# Substitutions in a minibinder against MamR

The target was magnetosome protein MamR from Magnetospirillum gryphiswaldense.

Target sequence: MIWTAVIKGSALMTFVQGAMALVDKVFGEEILPHRIYSSGEAAQLLGMERLQVLEMVRAGTIKAKKVGDNYRILGSNLVEYMNR

Starting binder sequence: SERARISRKLRAALRRFARLKRQFFRAVDEHERIEEQDREIPDAADSPADLRRMRELVRRAKRVRRRIRRLGAEAIATAFRIHSYELQLAAL

In silico complex, binder last:
Amino acid sequence: MIWTAVIKGSALMTFVQGAMALVDKVFGEEILPHRIYSSGEAAQLLGMERLQVLEMVRAGTIKAKKVGDNYRILGSNLVEYMNR
Amino acid sequence: SERARISRKLRAALRRFARLKRQFFRAVDEHERIEEQDREIPDAADSPADLRRMRELVRRAKRVRRRIRRLGAEAIATAFRIHSYELQLAAL
Repeated sequence: MIWTAVIKGSALMTFVQGAMALVDKVFGEEILPHRIYSSGEAAQLLGMERLQVLEMVRAGTIKAKKVGDNYRILGSNLVEYMNR
Repeated sequence: SERARISRKLRAALRRFARLKRQFFRAVDEHERIEEQDREIPDAADSPADLRRMRELVRRAKRVRRRIRRLGAEAIATAFRIHSYELQLAAL
């Protein structure tokens, strides 16, 4: 009885807008310069394999700080890499 | 009748949309699980088993991201078809 109203106009457009935003978030189209990223997050943002990111971090191509067993990558360093 | 024909197509599109939405969110949940598993492997890990697992997670994530993109596009296309059928019914 009320399902038509829920699905009809605004619910469909809410889904469309939410799905587009979620896809953008999942595929990492936004890099925040002051945010700290993991190697896995950086790989997703750069469209690369995590192992490739780790190789570049170890080589100094991507600037990062090692804390324990993991690297912390500042977003501005990802932007610098992309602009090289 | 024309009204009955368009109404049948609208109902089918609504059912398809509901299915696509469910599949979309299931795929998003799978992607989140893959990210969790990836975080469990430390950057310092270098055993052959850990390297194989990292590569496997990358492949799974790529497949799931493609699926999310496809399901989203199909759901959006279906939403536009639903809107089109609604306009057609209103014009009768």

All structures and effects on binding described here were computed, and none was tested by experiment.

Round 1. L51H replaced a leucine in the binder's second helix that rested against the target's own L51. Predicted affinity rose, and the variant became the incumbent, the design on which the next substitution was made. The histidine lay against the same target leucine. A more polar side chain may have suited the surroundings, but the contacts alone did not explain the gain.

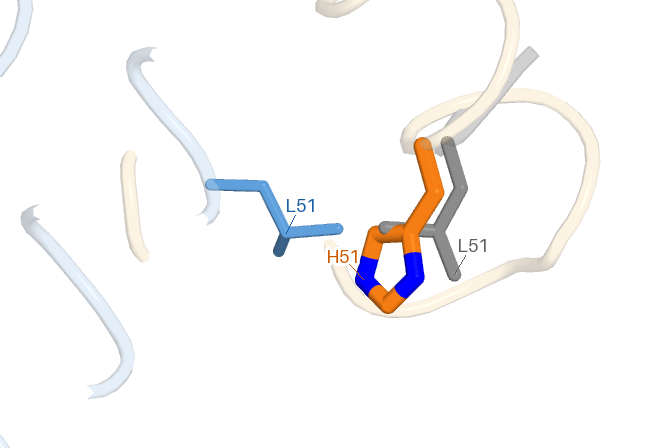
Binder substitution L51H beside target L51, with the old side chain in gray, the new one in orange and the target in blue. Here and below, any dashes link polar atoms that lie close in one sampled model; a bond that most other predictions lack is treated as absent in the text.

Round 2. V58Q put glutamine in place of a second-helix valine that touched target E49. This design ranked higher and took over as the incumbent, now carrying L51H/V58Q. The glutamine kept the E49 contact, reached target R50 and formed a hydrogen bond to its backbone. A longer, polar side chain probably suited this charged stretch of the target better than valine did.

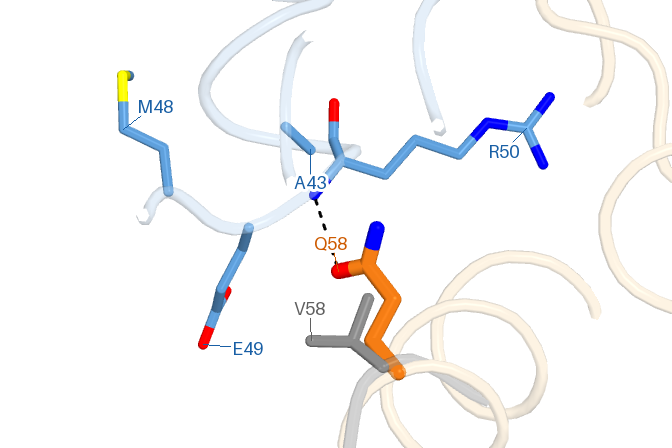
V58Q with target A43, M48, E49 and R50.

Round 3. Binder M54, on the second helix, lay against target R50 and L51, and M54E made it acidic. Predicted affinity fell sharply, so the methionine stayed. The glutamate kept both neighbors and formed a salt bridge with R50, but binder D43 lost its backbone hydrogen bond to target R58, and binder Q58 lost its hold on target E49 and the R50 backbone. The new ion pair may not have repaid those losses and the cost of stripping water from a carboxylate beside a leucine.

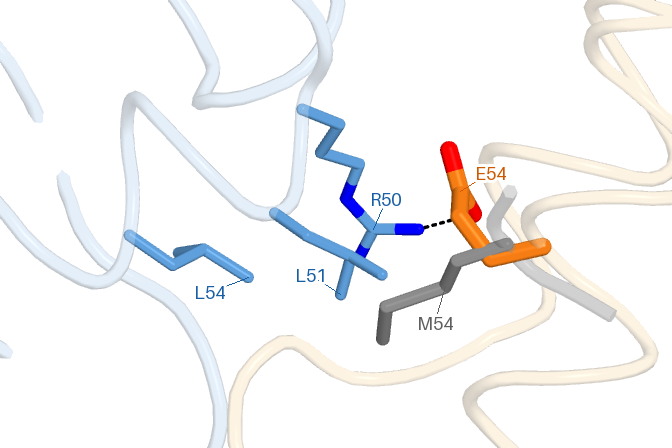
M54E with target R50, L51 and L54.

Round 4. M54I exchanged the same methionine, next to target R50 and L51, for a branched hydrophobic residue. The variant ranked about level with the incumbent and was not kept. Isoleucine preserved both contacts, while the hydrogen bond from binder Q58 moved from the backbone of target R50 to that of M48. Set beside the glutamate result, this suggested that position 54 tolerated a new shape more readily than a negative charge.

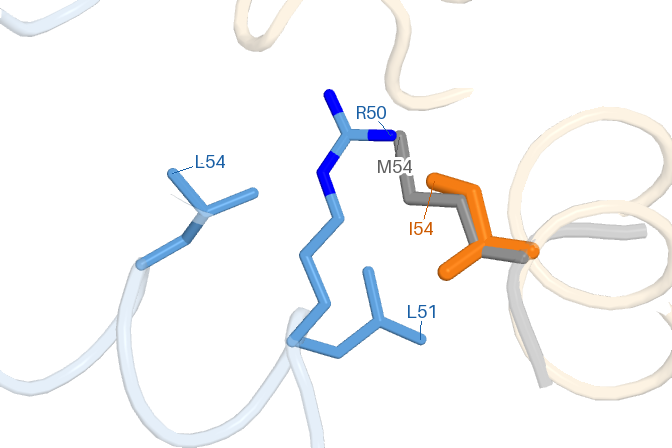
M54I with target R50, L51 and L54.

Round 5. R55Y placed tyrosine where a second-helix arginine had only grazed target E49 and L51. Predicted affinity hardly moved, and the incumbent stood. The ring settled against E49, and binder L14 and F17 found contacts near the target's N-terminus. However, binder M54, I68 and A79 parted from target L51, V26 and L12, respectively, so gains and losses may have canceled.

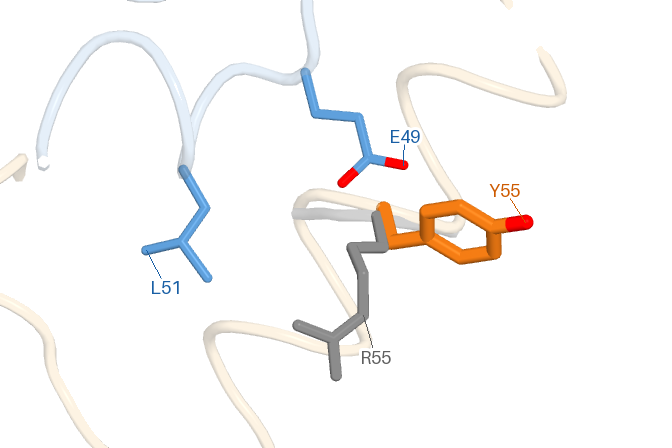
R55Y with target E49 and L51.

Round 6. M54I/A61L altered two second-helix residues, the methionine beside target R50 and L51 and an alanine with no lasting target contact. The pair was predicted to strengthen binding slightly and joined L51H/V58Q in the incumbent. I54 kept the methionine's partners, and L61 found no consistent partner. Binder D46 gained a salt bridge with target R58, while binder Q58 lost its hydrogen bond to the target R50 backbone. Because M54I alone had been neutral, the gain seemed to need A61L, perhaps through an indirect effect on how the helix sat, although A61L was never tried by itself.

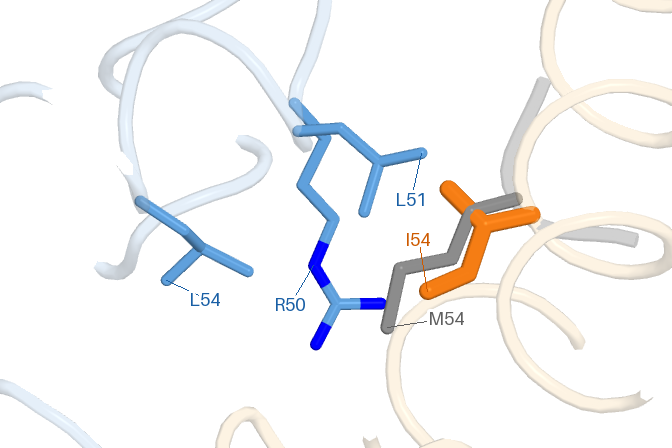
M54I, from M54I/A61L, with target R50, L51 and L54.

Round 7. In the binder's first helix, H31R swapped a histidine touching target V26 for arginine. The ranking was essentially unchanged, and histidine was retained. Arginine also leaned on V26, a nonpolar residue with nothing to offer its charge. Binder Q58 and R65 gained hydrogen bonds to target Q44 and the V26 backbone, respectively, possibly offset by the loss of the binder D46 salt bridge and some hydrophobic contact.

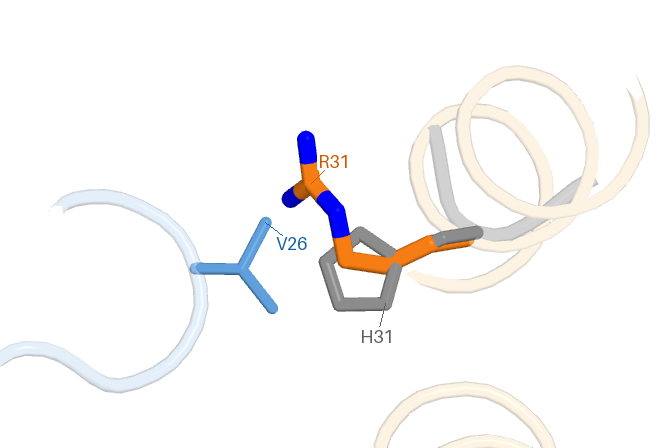
H31R with target V26.

Round 8. E35V/A75I changed a first-helix glutamate that had no persistent target contact and a second-helix alanine that sat against target F15. Binding was predicted to stay about the same, and neither substitution was adopted. V35 likewise failed to engage the target. I75 merely brushed target F15 and V16, and its binder neighbor I76 lost target V16 and A19, which hinted that the extra bulk did not produce a closer fit.

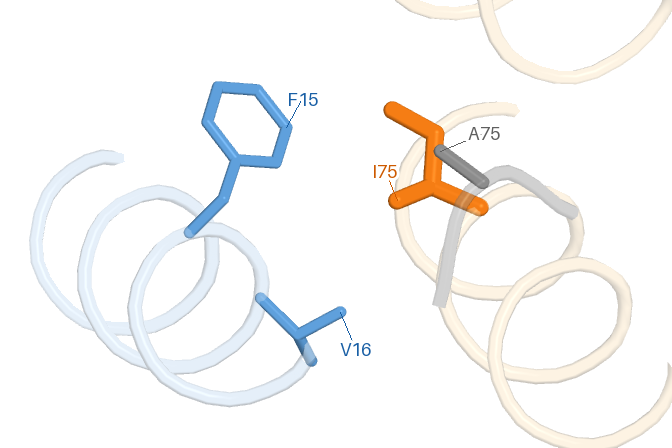
A75I, from E35V/A75I, with target F15 and V16.

Round 9. K21V/I82F replaced a first-helix lysine lying against target F15 and a second-helix isoleucine touching target L12. The design ranked alongside the incumbent without displacing it. Each new side chain kept its predecessor's partner. Elsewhere, binder F17 gained target V16, binder F24 lost target L22, and binder H31 shifted from target V26 to F27. The pair appeared to redistribute hydrophobic contact without adding much.

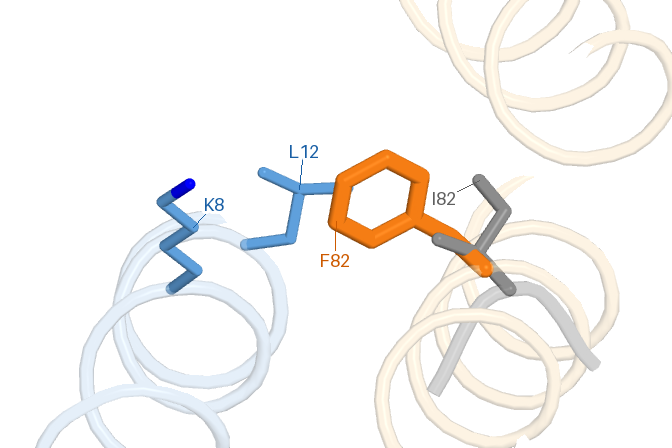
I82F, from K21V/I82F, with target K8 and L12.

Round 10. G72L added a side chain at a second-helix glycine that had no stable contact with the target. Predicted affinity held roughly steady, so glycine remained. The leucine reached a hydrophobic patch formed by target A19, M20 and V23, a good chemical match. Yet binder A75 lost target F15, binder R65 lost its packing against target Q44, and the binder D46 salt bridge disappeared. Filling one space may have loosened the fit elsewhere.

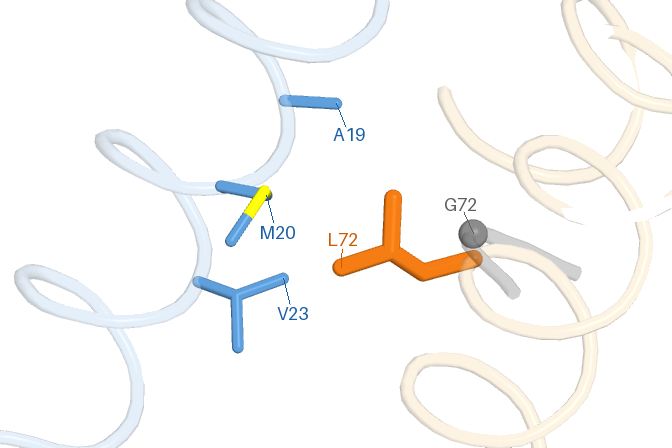
G72L with target A19, M20 and V23.

Round 11. Binder R65, on the second helix, touched target F27 and Q44 and hydrogen-bonded to the latter; R65K kept its charge on a smaller group. The variant ranked no differently to speak of and was set aside. Lysine maintained the Q44 hydrogen bond and lay against target V26 and F27. Either residue could apparently supply a nonpolar stem and a hydrogen-bonding tip.

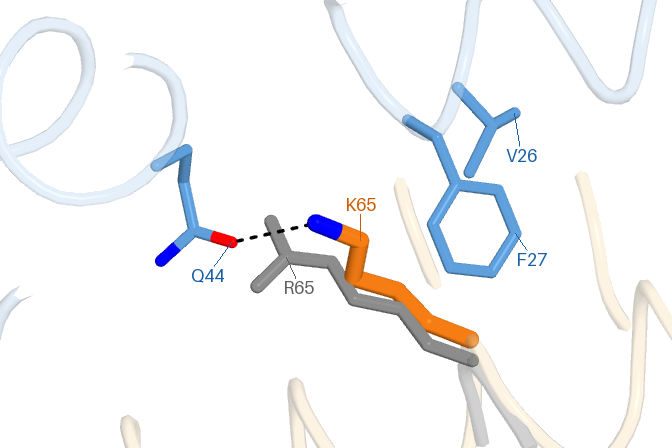
R65K with target V26, F27 and Q44.

Round 12. K21W introduced a large aromatic ring at the first-helix lysine next to target F15. No clear change in binding was predicted, and lysine was kept. Tryptophan covered target F15 and extended to A19, but binder F25 and A75 both lost contact with F15. The ring may simply have taken over a surface that the binder already used.

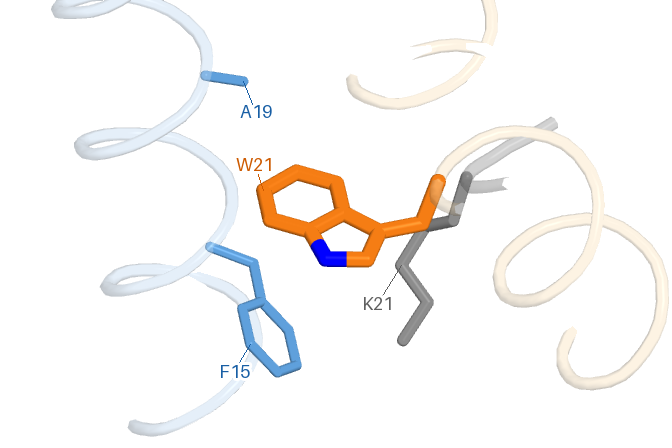
K21W with target F15 and A19.

Round 13. H51W enlarged the second-helix histidine that rested on target L51. The substitution was predicted to weaken binding slightly and was dropped. Tryptophan still met L51 but found no further partner. Far away, binder F25 moved from target F15 to W3 and I7, binder A79 lost target L12, and the binder D46 salt bridge broke. With histidine ranking above both leucine and tryptophan, the position seemed to favor a polar residue of modest size.

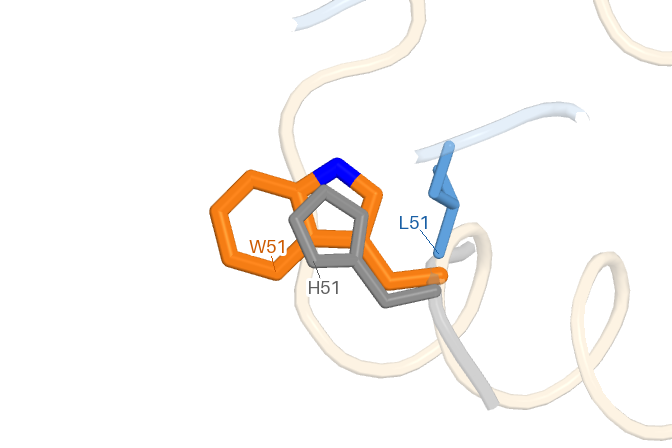
Binder substitution H51W with target L51.

Round 14. F25I/P42N changed a first-helix phenylalanine nestled against target F15 and L22, along with a proline in the binder's loop that skimmed target R50, D69 and N70. The design ranked far lower and was discarded. I25 had no dependable target contact, while N42 touched D69. Losing the aromatic packing could have been costly, as could freeing a loop that proline had stiffened. Neither substitution was made alone, so their effects could not be separated.

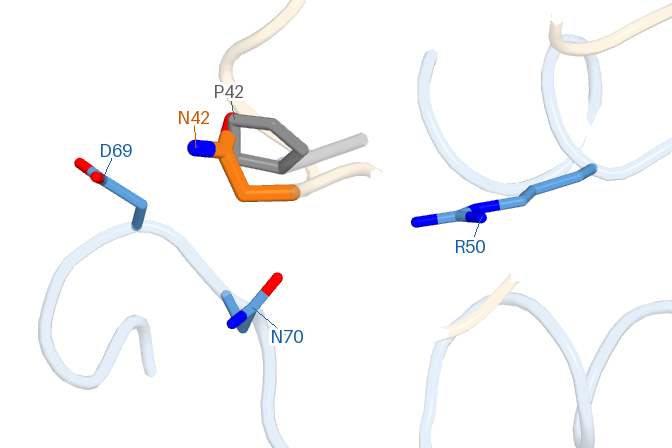
P42N, from F25I/P42N, with target R50, D69 and N70.

Round 15. K21M/E86W replaced the first-helix lysine beside target F15 and a glutamate, late in the second helix, that touched target K8. Predicted affinity was about equal to the incumbent's, and the pair was not carried forward. Methionine kept F15, and tryptophan spread across target A5, K8, G9 and L12. Binder A75 and I76 lost target F15 and A19, respectively, which may have offset the wider coverage.

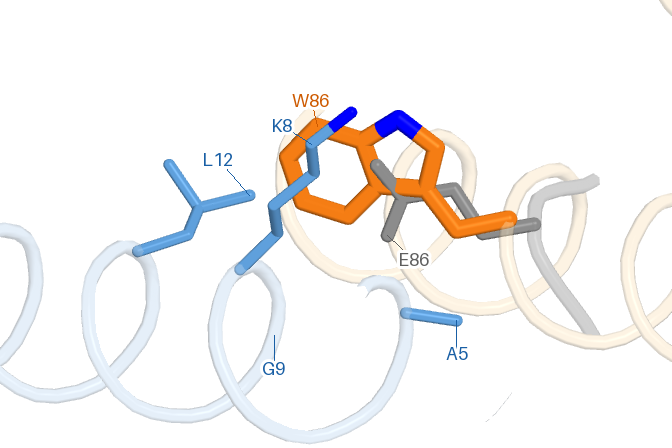
E86W, from K21M/E86W, with target A5, K8, G9 and L12.

Round 16. I76W enlarged a second-helix isoleucine seated against target V16 and A19. The result was a near tie in rank, leaving the incumbent in place. Tryptophan held V16 and traded A19 for target M20, while binder A75 and F80 drew away from target F15 and M13. This nonpolar surface seemed able to accommodate the ring, but at the expense of nearby contacts.

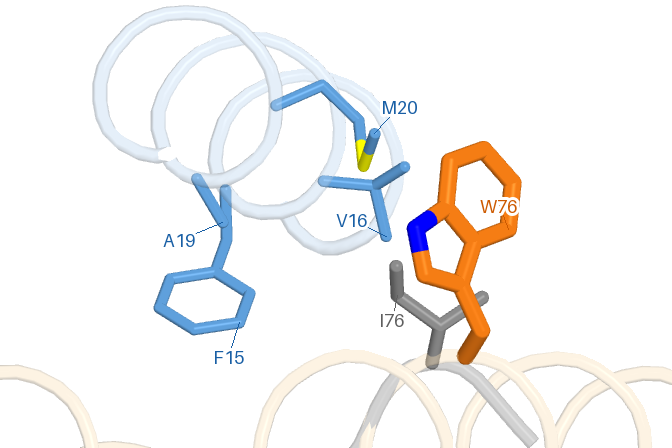
I76W with target F15, V16, A19 and M20.

Round 17. D43G removed the side chain of an aspartate in the binder's loop. That residue formed a salt bridge with target R50, hydrogen-bonded to target S39 and the Y71 backbone, and fitted against target L54, N70 and Y71. Its own backbone bonded to target R58, N70 and the D69 backbone. Predicted affinity fell steeply, and the aspartate was retained. The variant could not be placed reliably on the target, so no new contacts could be assigned. Glycine probably both removed a polar anchor and made the loop too flexible to hold its backbone bonds.

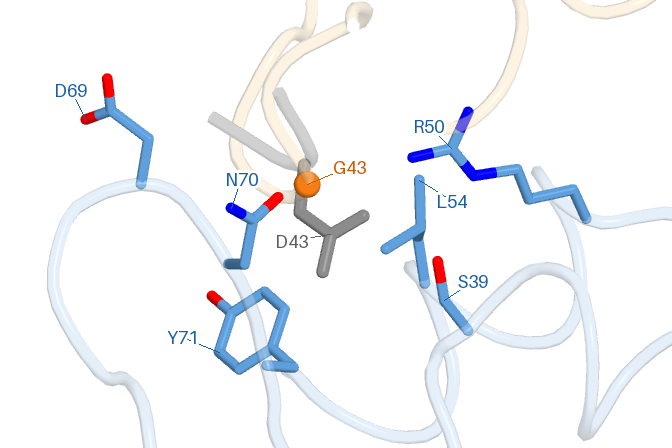
D43G with target S39, R50, L54, D69, N70 and Y71.

The best design overall was the incumbent from round 6, carrying L51H/M54I/V58Q/A61L. It ranked far higher than the starting binder, and its interface was predicted with moderate confidence.

Final binder sequence: SERARISRKLRAALRRFARLKRQFFRAVDEHERIEEQDREIPDAADSPADHRRIRELQRRLKRVRRRIRRLGAEAIATAFRIHSYELQLAAL

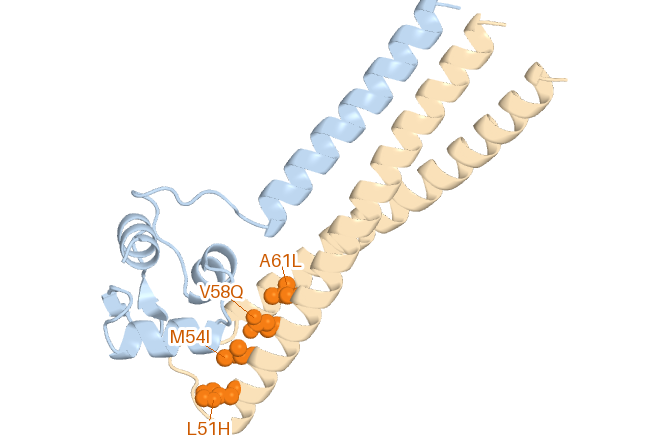
The final complex, with MamR in pale blue, the binder in pale orange and the side chains of L51H/M54I/V58Q/A61L as orange spheres.

Against MamR, the predictions favored a polar loop anchor combined with a broad hydrophobic face. The anchor centered on an aspartate at binder position 43, set among target S39, R50, R58 and D69 to Y71, with support from binder D38, I41, A44 and D46. On the hydrophobic face, binder F17, F24 and F25, together with A75, I76, A79, F80 and I82, covered nonpolar target residues from L12 to V23. Larger side chains at binder positions 21, 72, 75, 76, 82 and 86 brought no predicted benefit in the variants tried, even when they reached more of the target.

The predicted gains came from the early part of the binder's second helix, near target E49, R50 and L51. There the models favored histidine at 51, glutamine at 58 and an uncharged hydrophobic residue at 54, with a slight edge for isoleucine when paired with leucine at 61. Further along, position 65 accepted either arginine or lysine. The predictions argued mildly against tryptophan at binder position 51, and strongly against glutamate at 54, glycine at 43 and the joint replacement of F25 and P42.